# Fitting a minibinder to holo-[acyl-carrier-protein] synthase

How do you cover a greasy patch of β-sheet that has charged and hydroxyl groups mixed in? That is the problem posed by this site on bacterial holo-[acyl-carrier-protein] synthase. Hydrocarbon side chains favor burial, while their polar neighbors need partners to replace the water they lose. Every structure and outcome here comes from a predictive model, and nothing has been measured in an assay.

Here is the target: MGDFKVIGIGVDLVEVERFRKVLLRTPNIVSRLFRPSEREYAEKAGDPAERYAGRFAVKEATLKSLGLGLGAMPMYDIEVVRESSGKPTLFLHGKAFTRSEEAGVTRWELSITHTDHLAFATVVAL

And here is our starting minibinder, 64 residues long: MEKKFDVKVEKRPGGKIVIYFHRKGENSKKVLEFDRNLEKIDFTKEERDLLAKNVKKVLNRVFS

Structure prediction before any mutation:
């Protein structure tokens, strides 16, 4: 297969301070949204909320890249992982994996950036 | 370094974010639009440029 096809593109942004408040106010939300690997990565940062916000933005952008809305799959099933190079990518579980297979996705490309205020994520399903 | 995409981010009234992008040499632009209430937070020119850069980075990698 020499040609590739973009199945979709999703972009999202998350207000870091608003997200921090959600994490503080809602018991167990971290364990419901984020895999152990994602939590370990976030908790090593000087400001874990920035890392959590970035990963949440990736999960939202992933849904958008597939044309899906909130509730189409658990956010927990969309795992942001790091390659050995440090580059972020996705590992999909359960319903998220099934949906991606139904859409014909064979590869993911993404980037995460943040400021003090906002976390941005771009996700392309290929 | 060759740039393959032009990307522009706009903040519209009511907190809507619109992202325009196109591959250089193509006549048509693609538009991503999502509703984000940013009326209470300053979505600065610098932040819009960073978002555009983030989108461009992924697109250039995909189409490199």
């Amino acid at each position: 297969m020499g040609d590739f096809k973009v199945i979709g593109i999703g972009v999202d942004l998350v207000e870091v301070e608003r997200f921090r408040k959600v994490l503080l106010r809602t018991p167990n939300i971290v364990s419901r949204l984020f895999r152990p690997s994602e939590r370990e990565y976030a908790e090593k940062a000087g400001d874990p909320a920035e890392r959590y916000a970035g990963r949440f933005a990736v999960k939202e952008a992933t849904l958008k890249s597939l044309g899906l809305g909130l509730g189409a799959m658990p956010m927990y099933d969309i795992e942001v992982v790091r390659e050995s190079s440090g580059k972020p990518t996705l590992f999909l579980h359960g319903k998220a994996f099934t949906r991606s297979e139904e859409a014909g996705v064979t590869r993911w490309e993404l980037s995460i950036t943040h400021t003090d205020h906002l976390a941005f994520a771009t996700v392309v399903a290929l | 370094m060759e740039k393959k995409f032009d990307v522009k981010v706009e903040k519209r009234p009511g907190g809507k974010i619109v992202i325009y992008f196109h591959r250089k040499g193509e006549n048509s632009k693609k538009v991503l639009e999502f509703d984000r209430n940013l009326e209470k937070i300053d979505f600065t020119k610098e932040e819009r440029d960073l978002l555009a850069k983030n989108v461009k980075k992924v697109l250039n990698r995909v189409f490199s």

The binder meets the target with two strands, a loop and a helix. Mutations are always in the binder, and we compare each design with the parent sequence, meaning the best one so far.

## R61Q and V62I

We begin on the helix with R61Q and V62I, which rank worse. Glutamine gives up arginine's salt bridge to target E109 and its hydrogen bond to the target's L110 backbone, while isoleucine loses valine's contact with target F4. Relief from the like charge of target K87 apparently does not compensate. We keep the parent sequence.

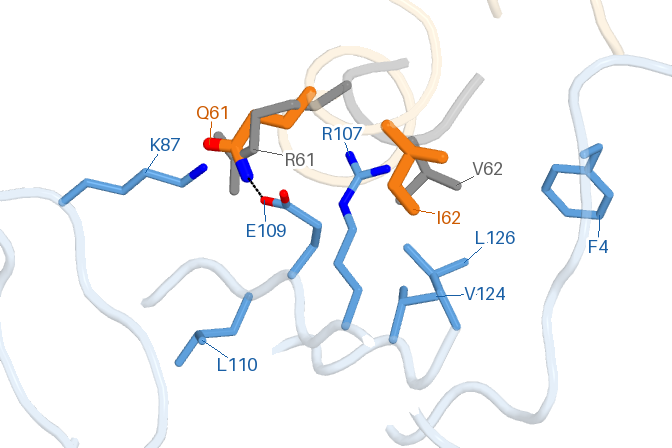
R61Q and V62I near target F4, K87, E109 and L110, with old side chains gray, new ones orange and target residues blue. Here and below, any dashes link polar atoms that lie close in one sampled model; the discussion ignores those that don't recur across predictions.

## I19F, L32G, R36W and L59F

Predicted binding is far weaker with I19F, L32G, R36W and L59F. In the loop, tryptophan rests on target L13 but forfeits arginine's backbone hydrogen bond there and its salt bridge to target D12. On the strands, glycine nearly lets go of target I9, and F19 still meets target V11. The helix's F59 gains target I9 and V124, but the losses seem to dominate, and none of this is kept.

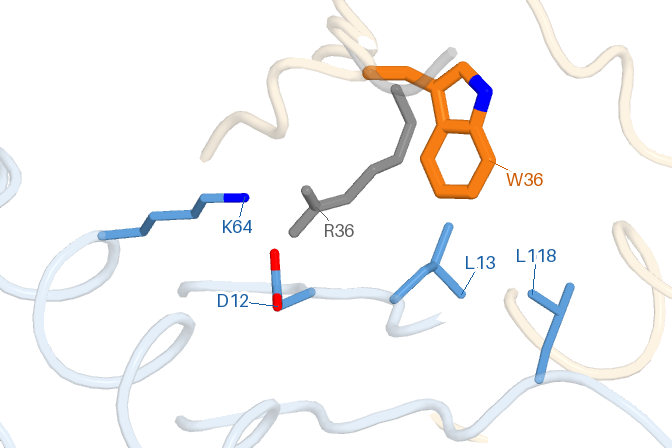
R36W beside target D12, L13, K64 and L118.

## F43Y and L59M

F43Y with L59M ranks worse, so the parent sequence stands. The loop's tyrosine holds target L118 but loses target F120, while methionine on the helix settles against target I9. A hydroxyl may be awkward in such oily surroundings, though we cannot separate the two mutations.

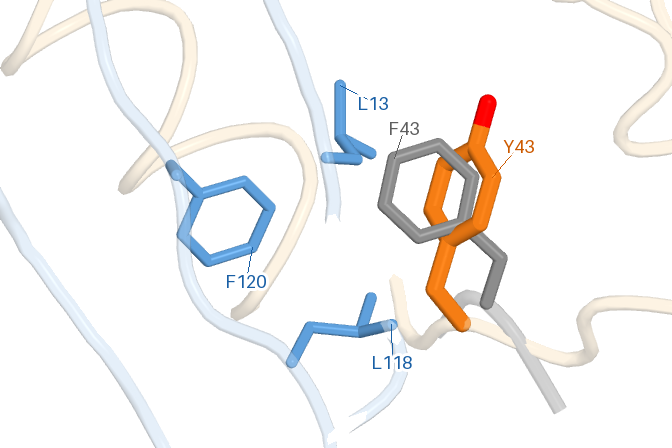
F43Y with target L13, L118 and F120.

## R36K and V62A

Together, R36K and V62A are computed to be favorable. Lysine preserves the loop's bonds to target D12 and L13, adds packing on L13, and avoids arginine's close approach to positive target K64. At the helix end, alanine drops target F4 and E109, keeps V124 and L126, and makes a backbone hydrogen bond to target R107. Less repulsion or a closer fit could explain the gain. Both go forward.

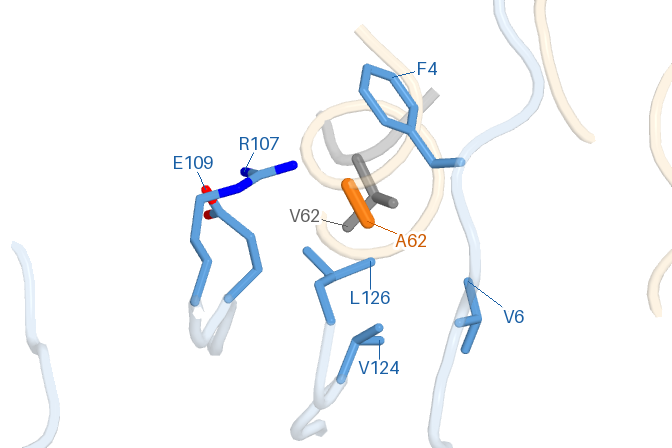
V62A among target F4, R107, E109, V124 and L126.

## L38K and V58H

The pair L38K and V58H is predicted to be severely damaging and is discarded. The model cannot place this binder reliably, so we reason from the old contacts. Loop residue L38 only grazes the target, but the helix's V58 nestles among target E109, L110, S111, T122 and V124, where a larger, polar ring may not fit.

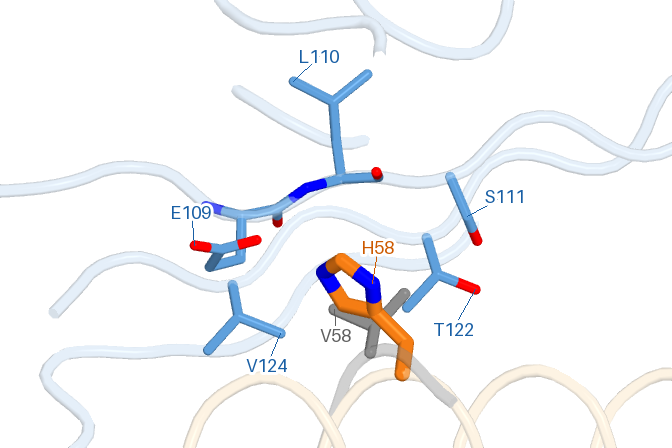
V58H with target E109, L110, S111, T122 and V124.

## L38Y and N54H

Combining L38Y with N54H ranks far worse, and we move on without them. Tyrosine brings the loop against target L13. On the helix, histidine touches target T113 but loses asparagine's hydrogen bonds to target S111 and T122. Unpaired hydroxyls could be the cost in this particular combination.

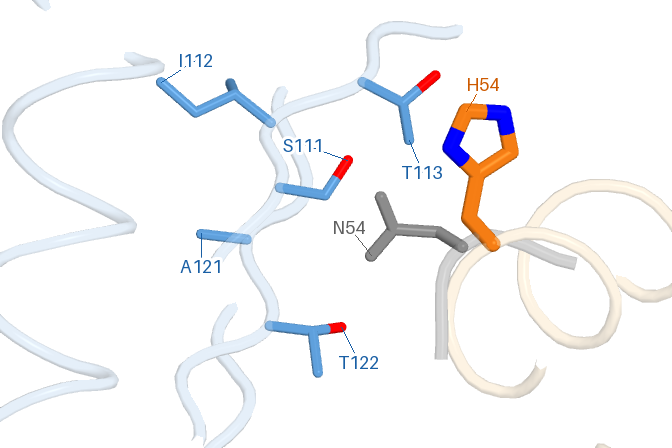
N54H near target S111, T113 and T122.

## D35I and E47D

D35I and E47D are predicted to be advantageous, and both join the parent sequence. Strand position 35 has no lasting target contact either way. The shorter acid on the helix trades a hydrogen bond to target T115 for packing on target L118. Elsewhere, binder F21 reaches target I9 and binder N54 bonds to target T113, so the benefit may be indirect.

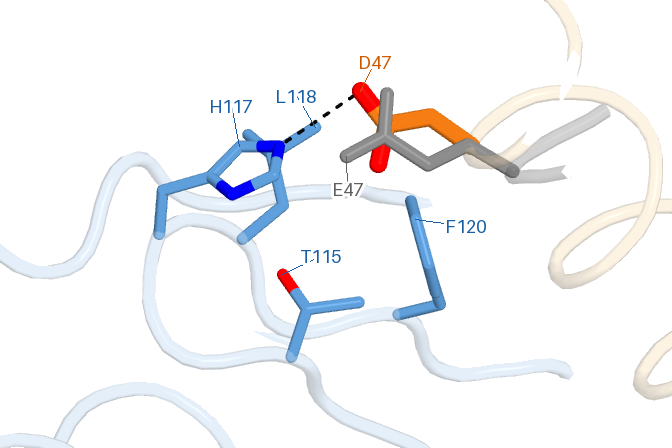
E47D with target T115, H117, L118 and F120.

## L32M and L59K

With L32M and L59K, predicted binding is much weaker, and both are dropped. No dependable bound arrangement emerges. In the parent sequence, strand residue L32 lies on target I9, and the helix's L59 brushes target I9 and V124. Putting a charge beside those hydrocarbons is a plausible culprit, although methionine may contribute.

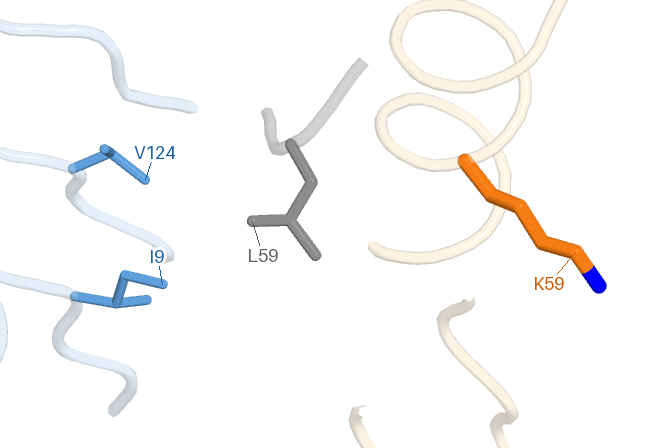
L59K near target I9 and V124, with the variant superimposed on the earlier design's pose.

## L32Y and F34L

L32Y and F34L are predicted to be tolerated, ranking about level with the parent sequence, which we retain. On this strand, tyrosine extends from target I9 across G10 and V11 and bonds to the V11 backbone. The smaller L34 loosens its hold on target V11. Perhaps gain and loss cancel.

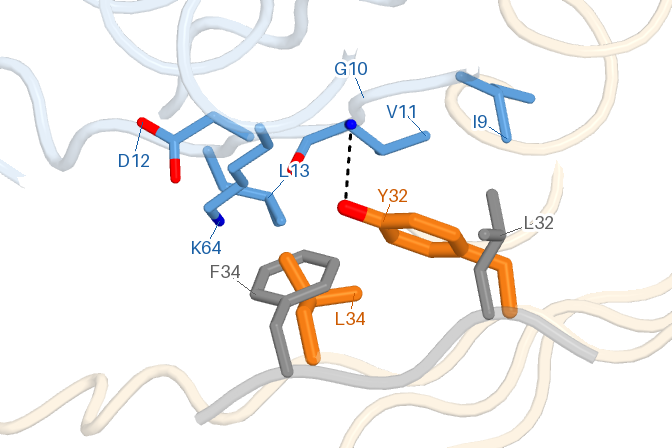
L32Y and F34L along target I9, G10, V11, D12, L13 and K64.

## I17R, K40E, L50I and V55I

The set I17R, K40E, L50I and V55I is computed to be highly unfavorable and is rejected. Its placement is uncertain. Arginine puts a charge where strand residue I17 covers target L13, whereas glutamate in the loop should ease repulsion from target K21. On the helix, V55 sits on target V11 and T122, and L50 skims target T115 and F120. Charge burial or crowding could be responsible.

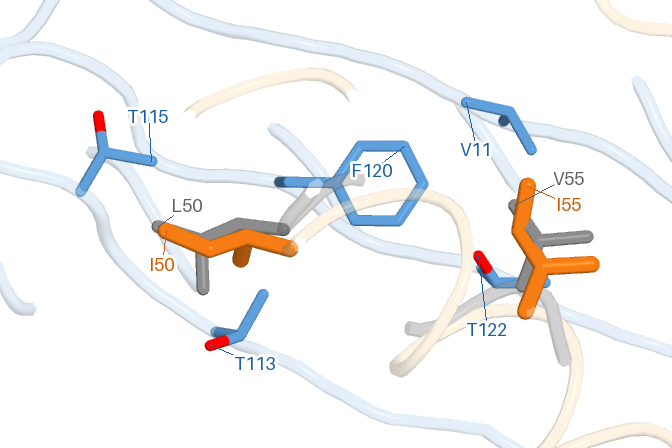
L50I and V55I with target V11, T113, T115, F120 and T122.

## D42S and L51Q

D42S plus L51Q ranks much worse and is left behind. Loop position 42 stays clear of the target. On the helix, leucine spans target V11 and F120, but glutamine keeps only F120, and the binder shifts. A polar amide probably suits this greasy spot poorly.

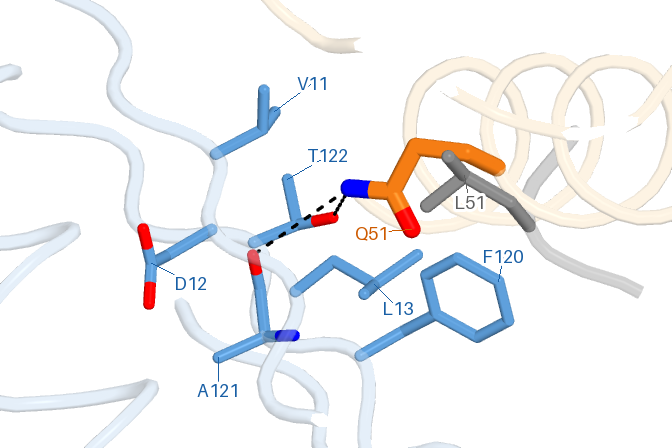
L51Q near target V11, L13 and F120.

## V31S, L38F, E39P and N54H

Predicted binding is stronger with V31S, L38F, E39P and N54H, and all four are adopted. Strand position 31 makes no steady contact. In the loop, phenylalanine reaches beyond target L13 to E15 and L118. Proline sacrifices a salt bridge to target R18 and a backbone bond to target E15, but removes an acid from beside E15.

On the helix, histidine now lies across target S111, I112, T113, F120, A121 and T122, hydrogen bonding to both threonines. Remember that N54H fared badly alongside L38Y in an earlier background. Its fit seems to depend on the rest of the binder, and no single mutation can take the credit.

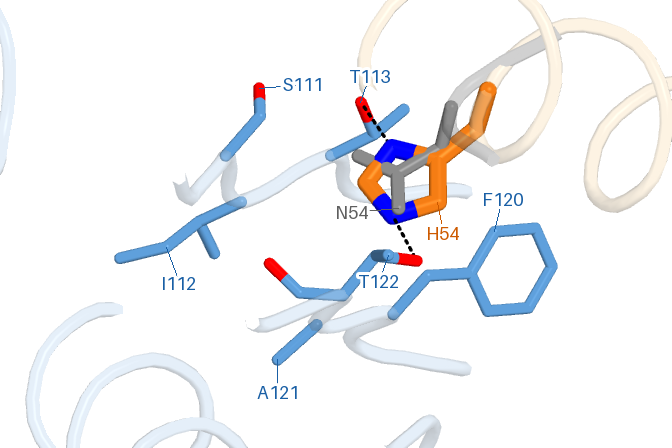
N54H among target S111, I112, T113, F120, A121 and T122.

## F34L and F38E

F34L with F38E is predicted to be very damaging, so both phenylalanines stay. The strand's leucine holds target V11 and L13 but loses K64. The loop's glutamate gains a salt bridge to target R18, yet abandons target L13 and L118 and sits near negative target E15. That looks like a poor exchange for an aromatic ring.

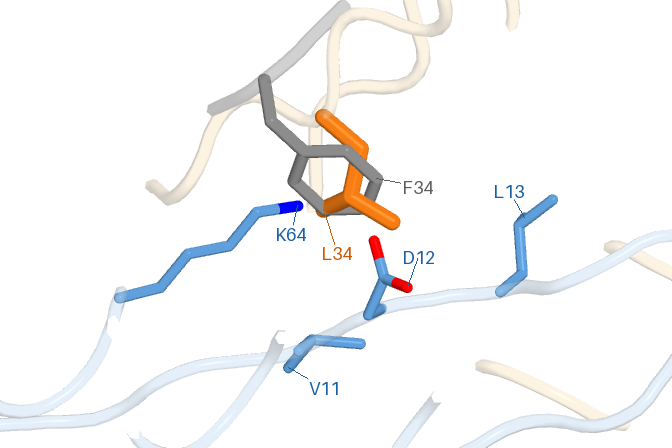
F34L with target V11, D12, L13 and K64.

## S28K and L51M

A design carrying S28K and L51M ranks worse and is not kept. Loop position 28 remains off the interface, and methionine on the helix meets target L13 and F120 just as leucine does. Binder H54 loses packing on target S111 and I112 while gaining a hydrogen bond to S111. These contacts offer no clear explanation.

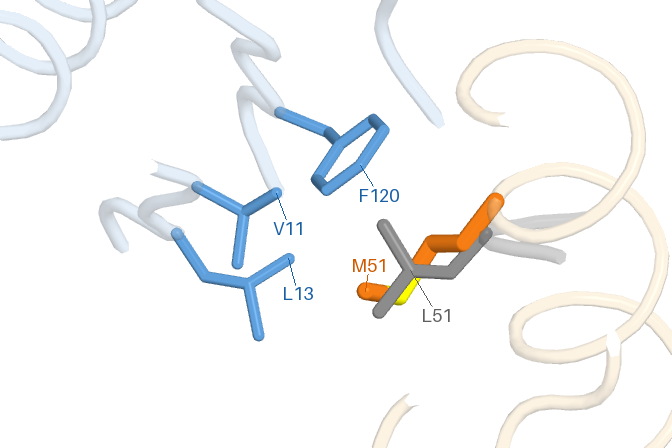
L51M beside target V11, L13 and F120.

## F38E and L50K

Predicted binding comes out far weaker for F38E and L50K, and neither is retained. Lysine on the helix gains packing on target F120 and a bond to the target's H114 backbone. Glutamate again swaps the loop's hydrophobic contacts for target R18 and an uneasy neighbor in target E15. With both F38E designs faring so poorly, losing that ring is the likely cause.

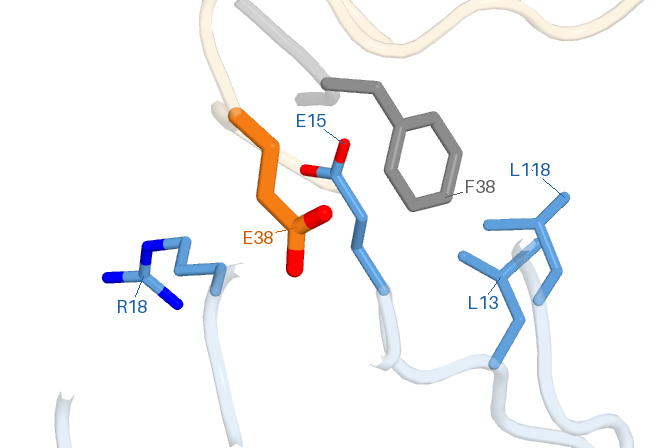
F38E among target L13, E15, R18 and L118.

## I41P and L51M

I41P and L51M are computed to be strongly unfavorable, leaving the parent sequence in place. Proline removes the loop isoleucine's packing on target E15 and L118, and binder H54 loses its hydrogen bonds to target T122. Methionine again keeps leucine's partners. The milder result for L51M with S28K suggests that proline adds to the damage.

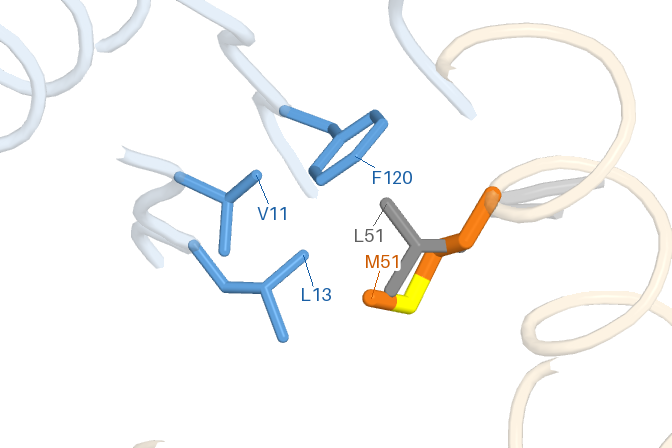
L51M with target V11, L13 and F120.

## F21W and K30R

The strand mutations F21W and K30R rank worse and are set aside. Tryptophan meets target I9 as phenylalanine does, and position 30 stays out of contact. Binder H54 slips off target F120 and A121, and binder F63 off target V124. The larger ring may nudge the helix, but that is conjecture.

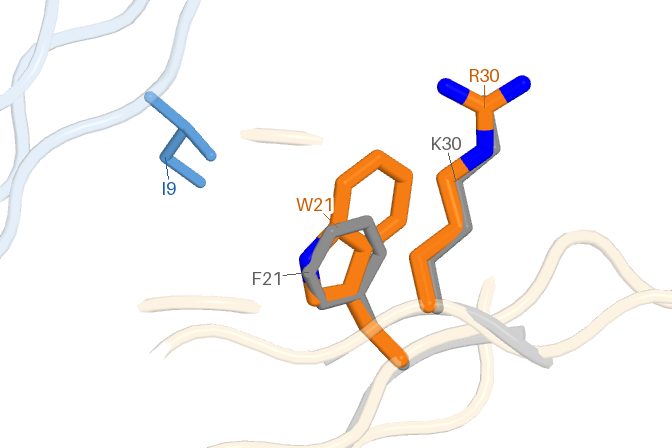
F21W and K30R, with target I9.

## What this target wants

The best design carries V31S, D35I, R36K, L38F, E39P, E47D, N54H and V62A. It ranks far better than the start, with a confidently predicted interface.

Its sequence is: MEKKFDVKVEKRPGGKIVIYFHRKGENSKKSLEFIKNFPKIDFTKEDRDLLAKHVKKVLNRAFS

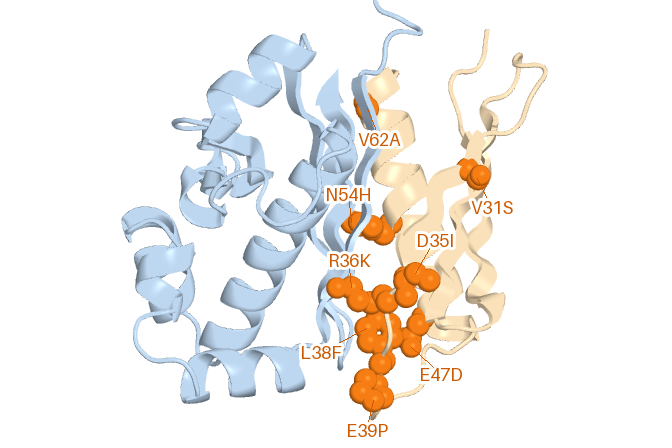
The final complex, with the target pale blue, the binder pale orange and side chains that differ from the start as orange spheres.

The predictions favor broad hydrophobic cover. Binder I19, F21, L32 and F34 cover target I9 and V11, while binder F38, I41, F43 and L51 gather around target L13, L118 and F120. Farther along the helix, they favor a compact V58, a nonpolar L59 and a small A62, with F63 against target V6, V124 and L126.

They also favor well-placed polar partners: binder K36 for target D12, binder R61 for target E109, and, in this background, binder H54 for target T113 and T122.

What they disfavor is charge or a polar amide in place of greasy contacts, especially acid at binder position 38, along with designs that strip away the packing at 32 or 41 or the salt bridges at 36 and 61. Because the mutations always come in groups, each of these preferences remains an inference.